Target, the SbsA Ig-like domain-containing protein from Arenimonas: MHLLSSSTSSPAAKVIADVQVHCLRPSHCQTACAPGRTVLEIHFNRPMAPTIHIFGDMPEVLGPPTWNDARDVLVIPVMLAPRARYRLRLNAGTDAGFRGEDGQLLAPCEWSFSVR

Starting minibinder: SREEAMRELARRVTRRLVERGASPEIWEEIAELAREFLREIGVEEDVEDKVRYFVANVKLAYYGIKDYFPLTPEEMFERLYDVLFEILEDLLQ

Co-folded model of the target and the binder:
């Protein structure tokens, strides 16, 4: 063993990670989702202000969206139609949309999925 | 003008939602208002798809504002109206 290397360094003390979508359910570009009553989930990497900005070709919304206690997961009750294709846009070109509790805006994000 | 028709639709839909809240009946009324609007501005292609798009987006906007902001009726009107106008701009692009 003649070489040692360090593969990682991060100046974490001076950089705060940007607000990001951590996980989508259904996943972005997921196909063959089961039709019927279900929920959409948006998981963020940090606590959010309770603002919501989603536009697009979306499934029927069956009731109010809800945030979990930590305010980092948004749940939307929906009806997924058979053979439908959905395309949603989060924060599409706005400065009045999804944002972290510190006020940082989420960068615009597309979310598509299709139903079997 | 098209812009005047868009503002009128946004105002009519907003008033109904602020005054009456959500119900199956109001969503059907909103769909019919959207059909009238599209006819008025001469849109003939994909009318029912556009109406479905409009109603779905209005529903989410309403629920996103209503439950998380304890607004006066006047404040709710202003917020919902602005979002509905944005929905119409998105629909017609």
């Amino acid at each position: 063993m003649h070489l040692l290397s360090s593969s990682t360094s991060s100046p974490a003390a001076k950089v705060i990670a940007d607000v990001q979508v951590h996980c989508l359910r259904p996943s972005h570009c997921q196909t063959a989702c089961a039709p019927g009553r279900t929920v959409l989930e948006i998981h963020f990497n940090r606590p959010m202000a309770p603002t919501i900005h989603i536009f697009g070709d979306m499934p029927e919304v069956l009731g109010p969206p809800t945030w979990n206690d930590a305010r980092d997961v948004l749940v939307i009750p929906v009806m997924l139609a058979p053979r439908a294709r959905y395309r949603l846009r989060l924060n599409a070109g706005t400065d009045a949309g999804f944002r972290g509790e510190d006020g940082q805006l989420l960068a615009p994000c597309e979310w598509s999925f299709s139903v079997r | 003008s098209r812009e005047e028709a868009m503002r009128e639709l946004a105002r009519r839909v907003t008033r109904r939602l602020v005054e009456r809240g959500a119900s199956p009946e109001i969503w059907e009324e909103i769909a019919e208002l959207a059909r009238e609007f599209l006819r008025e501005i001469g849109v003939e292609e994909d009318v029912e798809d556009k109406v479905r798009y409009f109603v779905a987006n209005v529903k989410l906007a309403y629920y996103g504002i209503k439950d998380y902001f304890p607004l006066t009726p006047e404040e709710m009107f202003e917020r919902l109206y602005d979002v509905l106008f944005e929905i119409l701009e998105d629909l017609l692009q």

All structures and changes in binding reported here were predicted by computation, and none was measured.

## Variant 1: position 57

The replacement N to M at position 57, in helix 3 of the starting binder, was predicted to impair binding severely. Binder N57 had donated a hydrogen bond to the backbone of target G56, whereas the methionine variant could not be placed reliably on the target. Methionine is longer and lacks the amide, so the site may need a compact polar group. The starting design remained the running best.

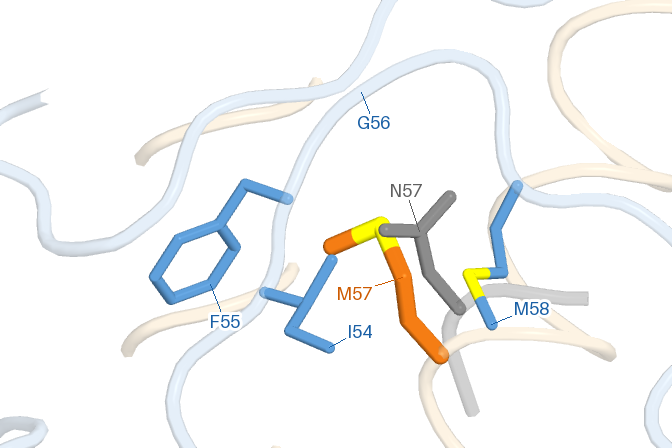
N to M at binder position 57, with the old side chain in gray, the new one in orange, and target I54, F55, G56 and M58 in blue. Dashes in these pictures mark polar contacts in a single prediction; a bond that most other predictions lack is treated as absent in the text.

## Variant 2: position 63

With Y to H at position 63, also in helix 3, predicted binding was weaker. The tyrosine had lain along target V61, G63, P64 and P65, but histidine reached only the prolines. Although binder L60 gained contact with target I76, the smaller, more polar ring probably covered this nonpolar stretch less well. The replacement was dropped.

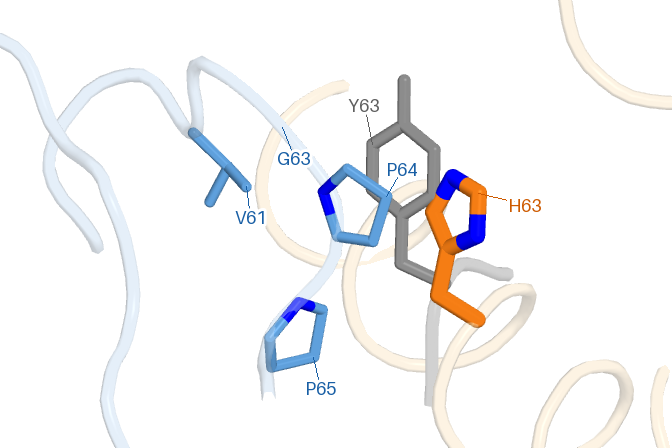
Y to H at binder position 63, beside target V61, G63, P64 and P65.

## Variant 3: position 53

A variant with Y to F at position 53, in helix 3, was predicted to bind worse than the running best. Tyrosine had rested against target G56 and D57, while phenylalanine met only G56. The side chains differ by a hydroxyl, which suggested that a polar tip helped to engage the acidic D57. The starting design was retained.

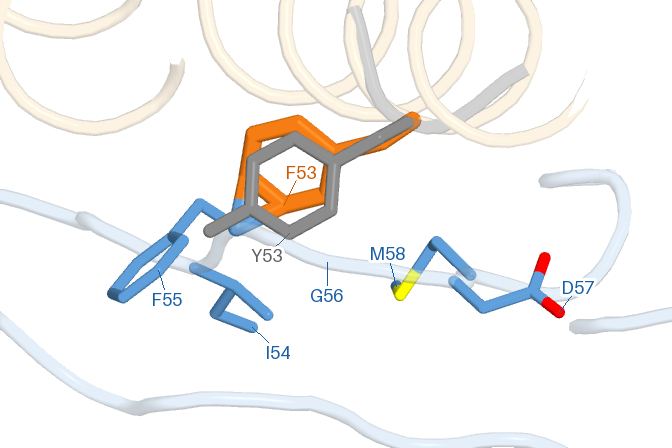
Y to F at binder position 53, with the old binder superimposed on the new pose, near target F55, G56, D57 and M58.

## Variant 4: position 53

The replacement Y to R at position 53 was predicted to improve binding. Arginine gave up the contact with target G56 but stayed against target D57. Its positive charge plausibly suited that acidic neighbor, though no salt bridge was modelled between them. Elsewhere, binder Y68 reached target A49 and binder Y63 lost target G63. This variant became the running best, carrying R53 forward.

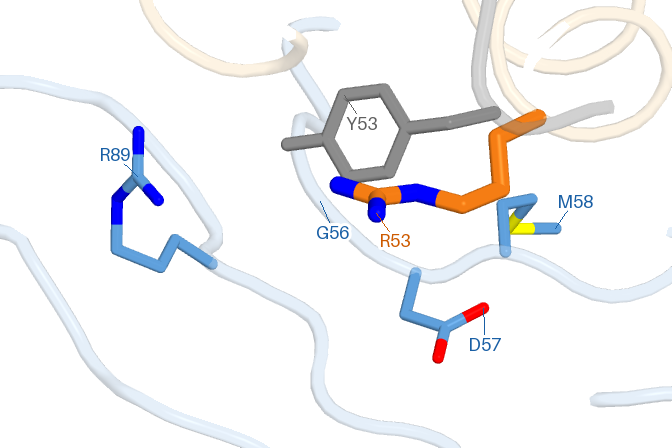
Y to R at binder position 53, with target G56, D57, M58 and R89.

## Variant 5: position 90

The modelled interaction got much weaker with D to W at position 90, in helix 4. The aspartate's salt bridge to target R89 disappeared, and the indole settled against target F55 and G56. Binder E86 and I87 lost their contact with F55, while binder N57 gained it. The bulky ring probably disturbed the fit of helix 4 as well as removing a charge pair. D90 was kept.

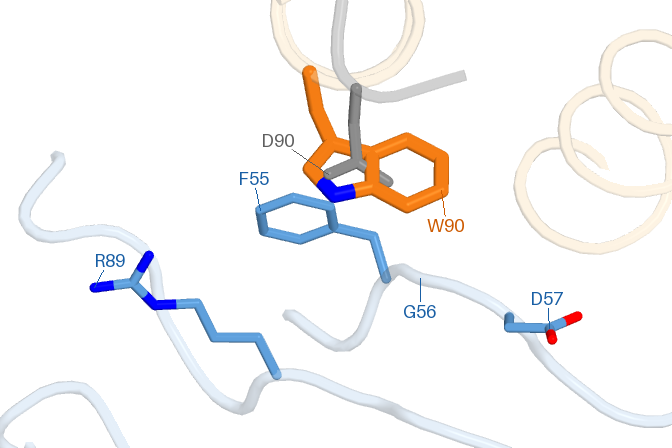
D to W at binder position 90, near target F55, G56, D57 and R89.

## Variant 6: position 60

Replacing L to R at position 60, in helix 3, was expected to reduce affinity sharply. Leucine had nestled among target I54, M58, V61 and P65, and with arginine no dependable bound arrangement emerged. Burying a long, charged side chain among nonpolar groups is costly, which was the likely cause. The running best stood.

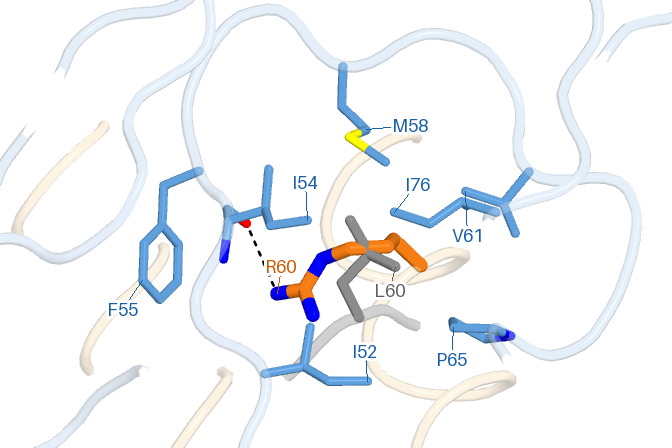
L to R at binder position 60, among target I54, M58, V61, P65 and I76.

## Variant 7: position 68

Predicted binding was weaker after Y to R at position 68, in helix 3. The aromatic ring had covered target A49, P50 and T51, and arginine exchanged that coverage for a hydrogen bond to T51. The polar link apparently did not repay the loss of a broad surface against this target loop, so Y68 stayed.

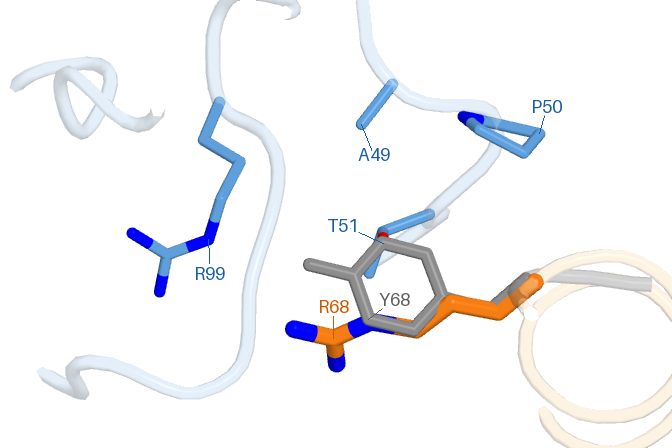
Y to R at binder position 68, with target A49, P50, T51 and R99.

## Variant 8: position 57

The variant carrying N to Y at position 57 was predicted to bind far worse. Tyrosine preserved the hydrogen bond to the target G56 backbone and also pressed against target F55, G56 and M58. Binder A56 gained target V61, and binder L60 gained target I76. These added contacts did not explain the result. Together with the methionine variant, it hinted at a site ill suited to larger side chains. N57 was retained.

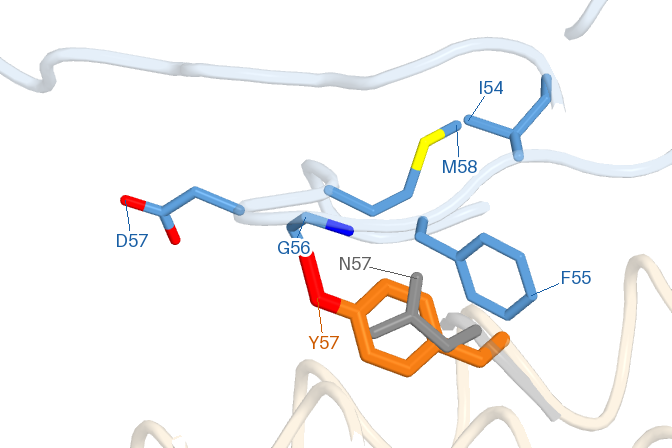
N to Y at binder position 57, beside target F55, G56, D57 and M58.

## Variant 9: position 63

With Y to L at position 63, the modelled interaction got stronger. In the running best, tyrosine had touched target P64 and P65, and leucine instead sat against target G63 and P64. Binder Y68 left target A49 and T51 to lie against target W67 and hydrogen-bond to its backbone, while binder L60 traded target V61 for I76. A smaller hydrophobic side chain may have let helix 3 seat more favorably. L63 joined R53 in the new running best.

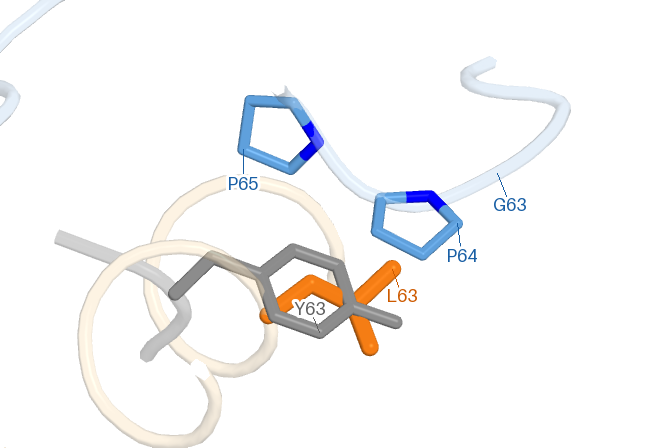
Y to L at binder position 63, alongside target G63, P64 and P65.

## Variant 10: position 63

The replacement L to D at position 63 was predicted to impair binding greatly. Aspartate met target P65 in place of G63 and P64, and binder R52 lost its salt bridge to target D57 and its hydrogen bond to the target M58 backbone. New contacts elsewhere, including binder V83 with target H53, did not compensate. A carboxylate probably paid to shed water on this nonpolar surface. Leucine stayed.

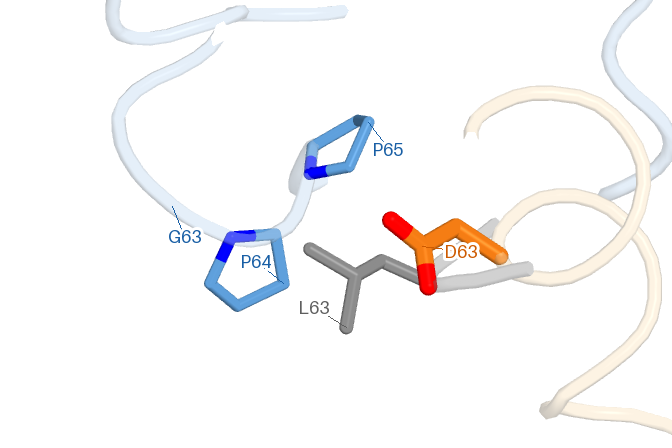
L to D at binder position 63, with target G63, P64 and P65.

## Variant 11: position 86

Predicted binding was far weaker with E to P at position 86, in helix 4. Glutamate had hydrogen-bonded to target H53 and T94 and leaned on target F55, whereas proline contacted only target A92. Other contacts shifted too, with binder K59 losing target V61 and binder L63 losing target G63. Proline could not supply the hydrogen bonds and may also have distorted the helix. The variant was set aside.

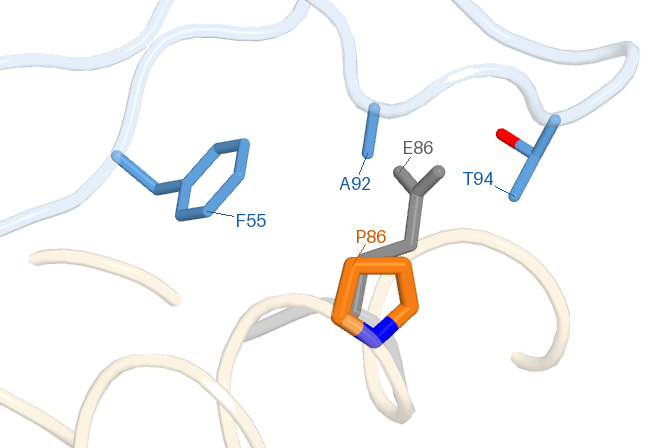
E to P at binder position 86, with the old binder overlaid on the new pose, near target F55, A92 and T94.

## Variant 12: position 64

The replacement G to V at position 64, in helix 3, was expected to reduce affinity. Glycine had only grazed target I52 and P65, and valine made fuller contact with them. However, binder L60 lost target I76, and binder E86 lost its hydrogen bond to target H53. The added bulk may have nudged the binder away from more useful contacts. G64 was kept.

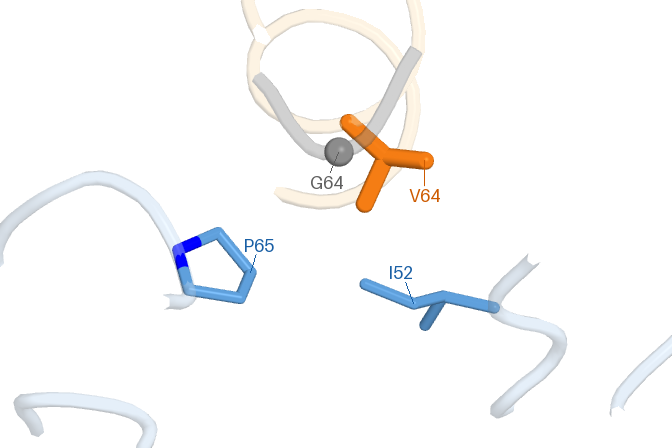
G to V at binder position 64, next to target I52 and P65.

## Variant 13: position 86

With E to I at position 86, the design was predicted to bind much worse. Isoleucine still rested on target F55 but could not form the hydrogen bonds to target H53 and T94. Binder R52 also lost its bond to the target M58 backbone, and binder F69 lost target T51, although binder Y68 gained target T66. As with proline, the missing carboxylate seemed the likeliest cause. The running best was unchanged.

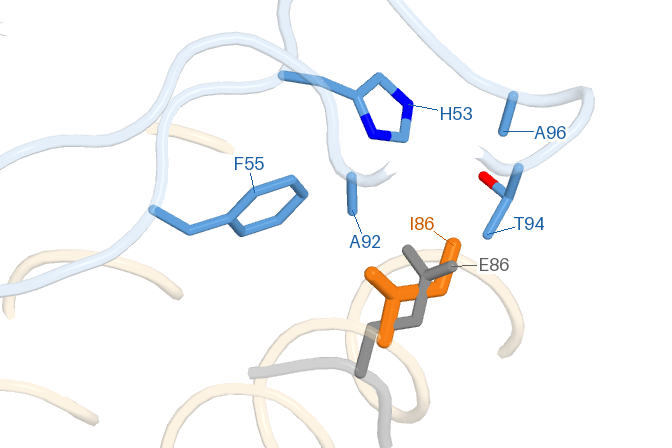
E to I at binder position 86, with target H53, F55, A92 and T94.

## Variant 14: position 63

The modelled interaction got far weaker after L to N at position 63. Asparagine lay against target P64 and P65 without leucine's contact to target G63, and binder F69 lost target P50. Since this neutral amide fared poorly just as aspartate had, the difficulty appeared to be polarity more generally than charge. L63 was retained.

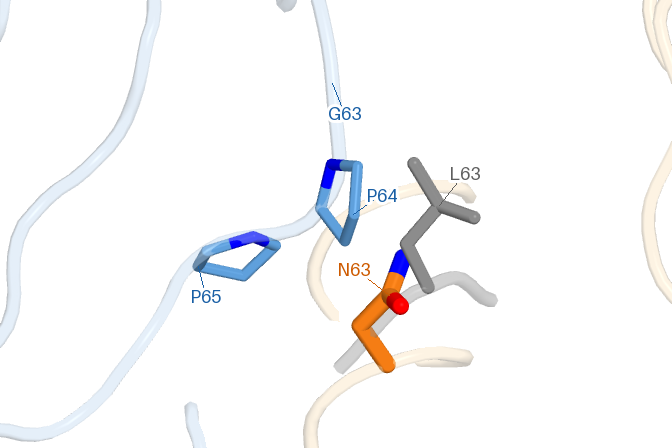
L to N at binder position 63, beside target G63, P64 and P65.

## Variant 15: position 53

The replacement R to N at position 53 was expected to reduce affinity greatly. Asparagine formed a hydrogen bond to the target G56 backbone but no longer touched target D57. Neighboring binder R52 lost its salt bridge to D57 and its bond to the target M58 backbone. Binder D49 no longer sat close to the like-charged D57, but that relief was apparently outweighed. As with phenylalanine, losing D57 seemed costly, and R53 stayed.

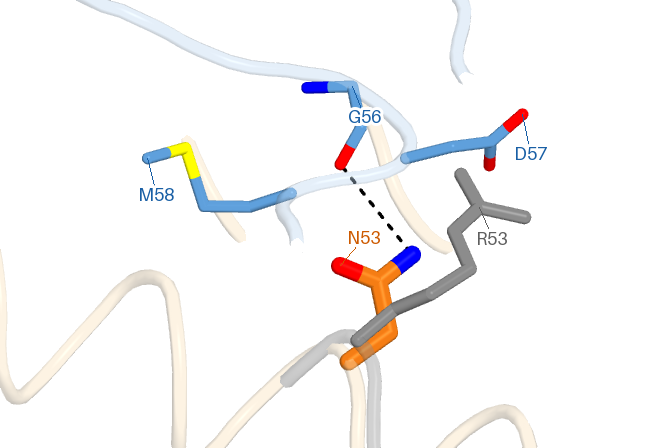
R to N at binder position 53, near target G56, D57 and M58.

## Variant 16: position 67

Predicted binding was stronger with D to E at position 67, in helix 3. Aspartate had just brushed target P64, and the longer glutamate skimmed target P64 and P65 with the same charge. Adjacent binder Y68 gained contact with target T66, which may have helped, though such modest differences did not clearly explain the outcome. This variant became the running best, with E67 added to R53 and L63.

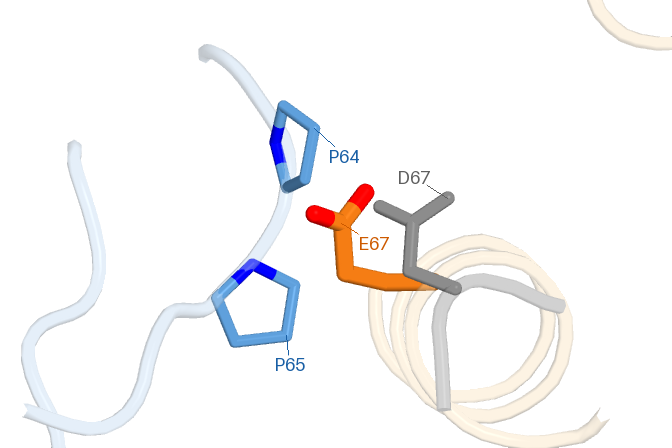
D to E at binder position 67, alongside target P64 and P65.

## Variant 17: position 69

A variant with F to L at position 69, in the loop after helix 3, was predicted to bind worse. Phenylalanine had lain against target P50 and T51, while leucine scarcely reached P50. Hydrophobicity alone seemed insufficient without the reach and flat face of the ring, a shape that often pairs well with proline. F69 was kept.

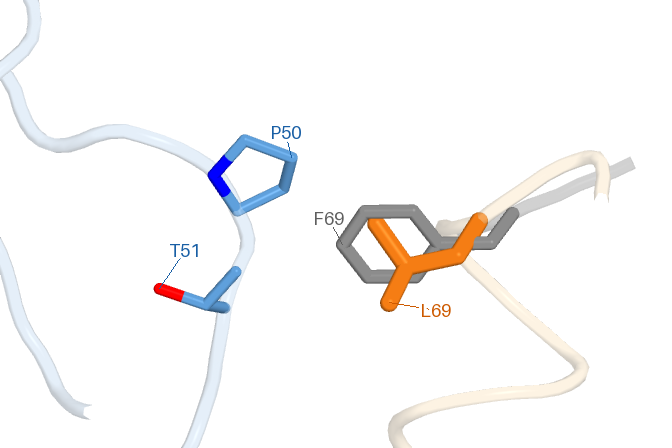
F to L at binder position 69, with target P50 and T51.

## Variant 18: position 90

The replacement D to K at position 90 was predicted to impair binding. In the running best, aspartate had touched target F55, hydrogen-bonded to the target G56 backbone and formed a salt bridge with target R89. Lysine made only glancing contact with target F55 and A92, and binder V83 lost F55 as well. Like the tryptophan variant, this suggested that R89 favored an acidic partner. The replacement was dropped.

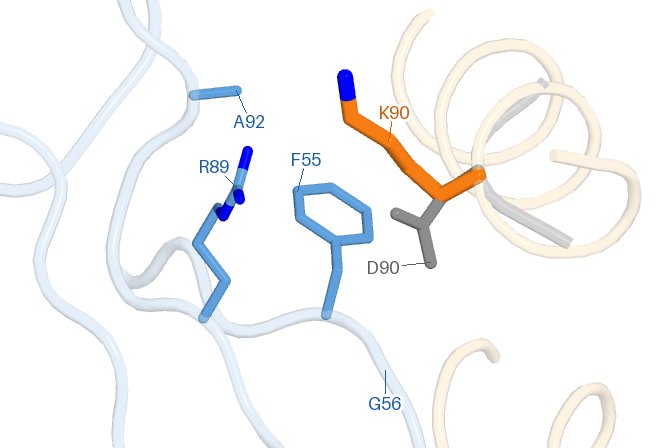
D to K at binder position 90, near target F55, G56, R89 and A92.

## The resulting design

The overall best was variant 16, which combined Y to R at position 53, Y to L at position 63 and D to E at position 67. It was predicted to bind far better than the starting design, and its interface was modelled with confidence.

Final sequence: SREEAMRELARRVTRRLVERGASPEIWEEIAELAREFLREIGVEEDVEDKVRRFVANVKLAYLGIKEYFPLTPEEMFERLYDVLFEILEDLLQ

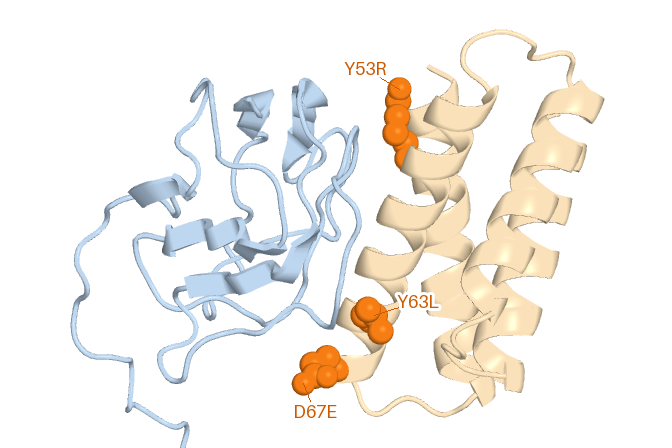
The whole final complex, with the target in pale blue, the binder in pale orange and the side chains that differ from the start as orange spheres.

## What the predictions favored

Along binder helix 3, the predictions favored a hydrophobic center, with L60 among target I54, M58, P65 and I76, A56 against target M58, and L63 on target G63 and P64. Glycine was preferred to valine at binder position 64, and glutamate to aspartate at 67. Aromatic rings suited binder positions 68 and 69, which together covered target P50, T51, T66 and W67.

Around that center, the preferred side chains were polar: a long, basic R53 beside target D57 and a compact N57 bonded to the target G56 backbone. On helix 4, binder V83 and I87 met target F55, while acidic E86 and D90 engaged target H53 and R89, respectively.

On the binder, the predictions argued against arginine at 60 or 68, polar replacements at 63, extra bulk at 57 or 64, a smaller aliphatic group at 69, side chains at 53 that missed target D57, and loss of the carboxylate at 86 or 90.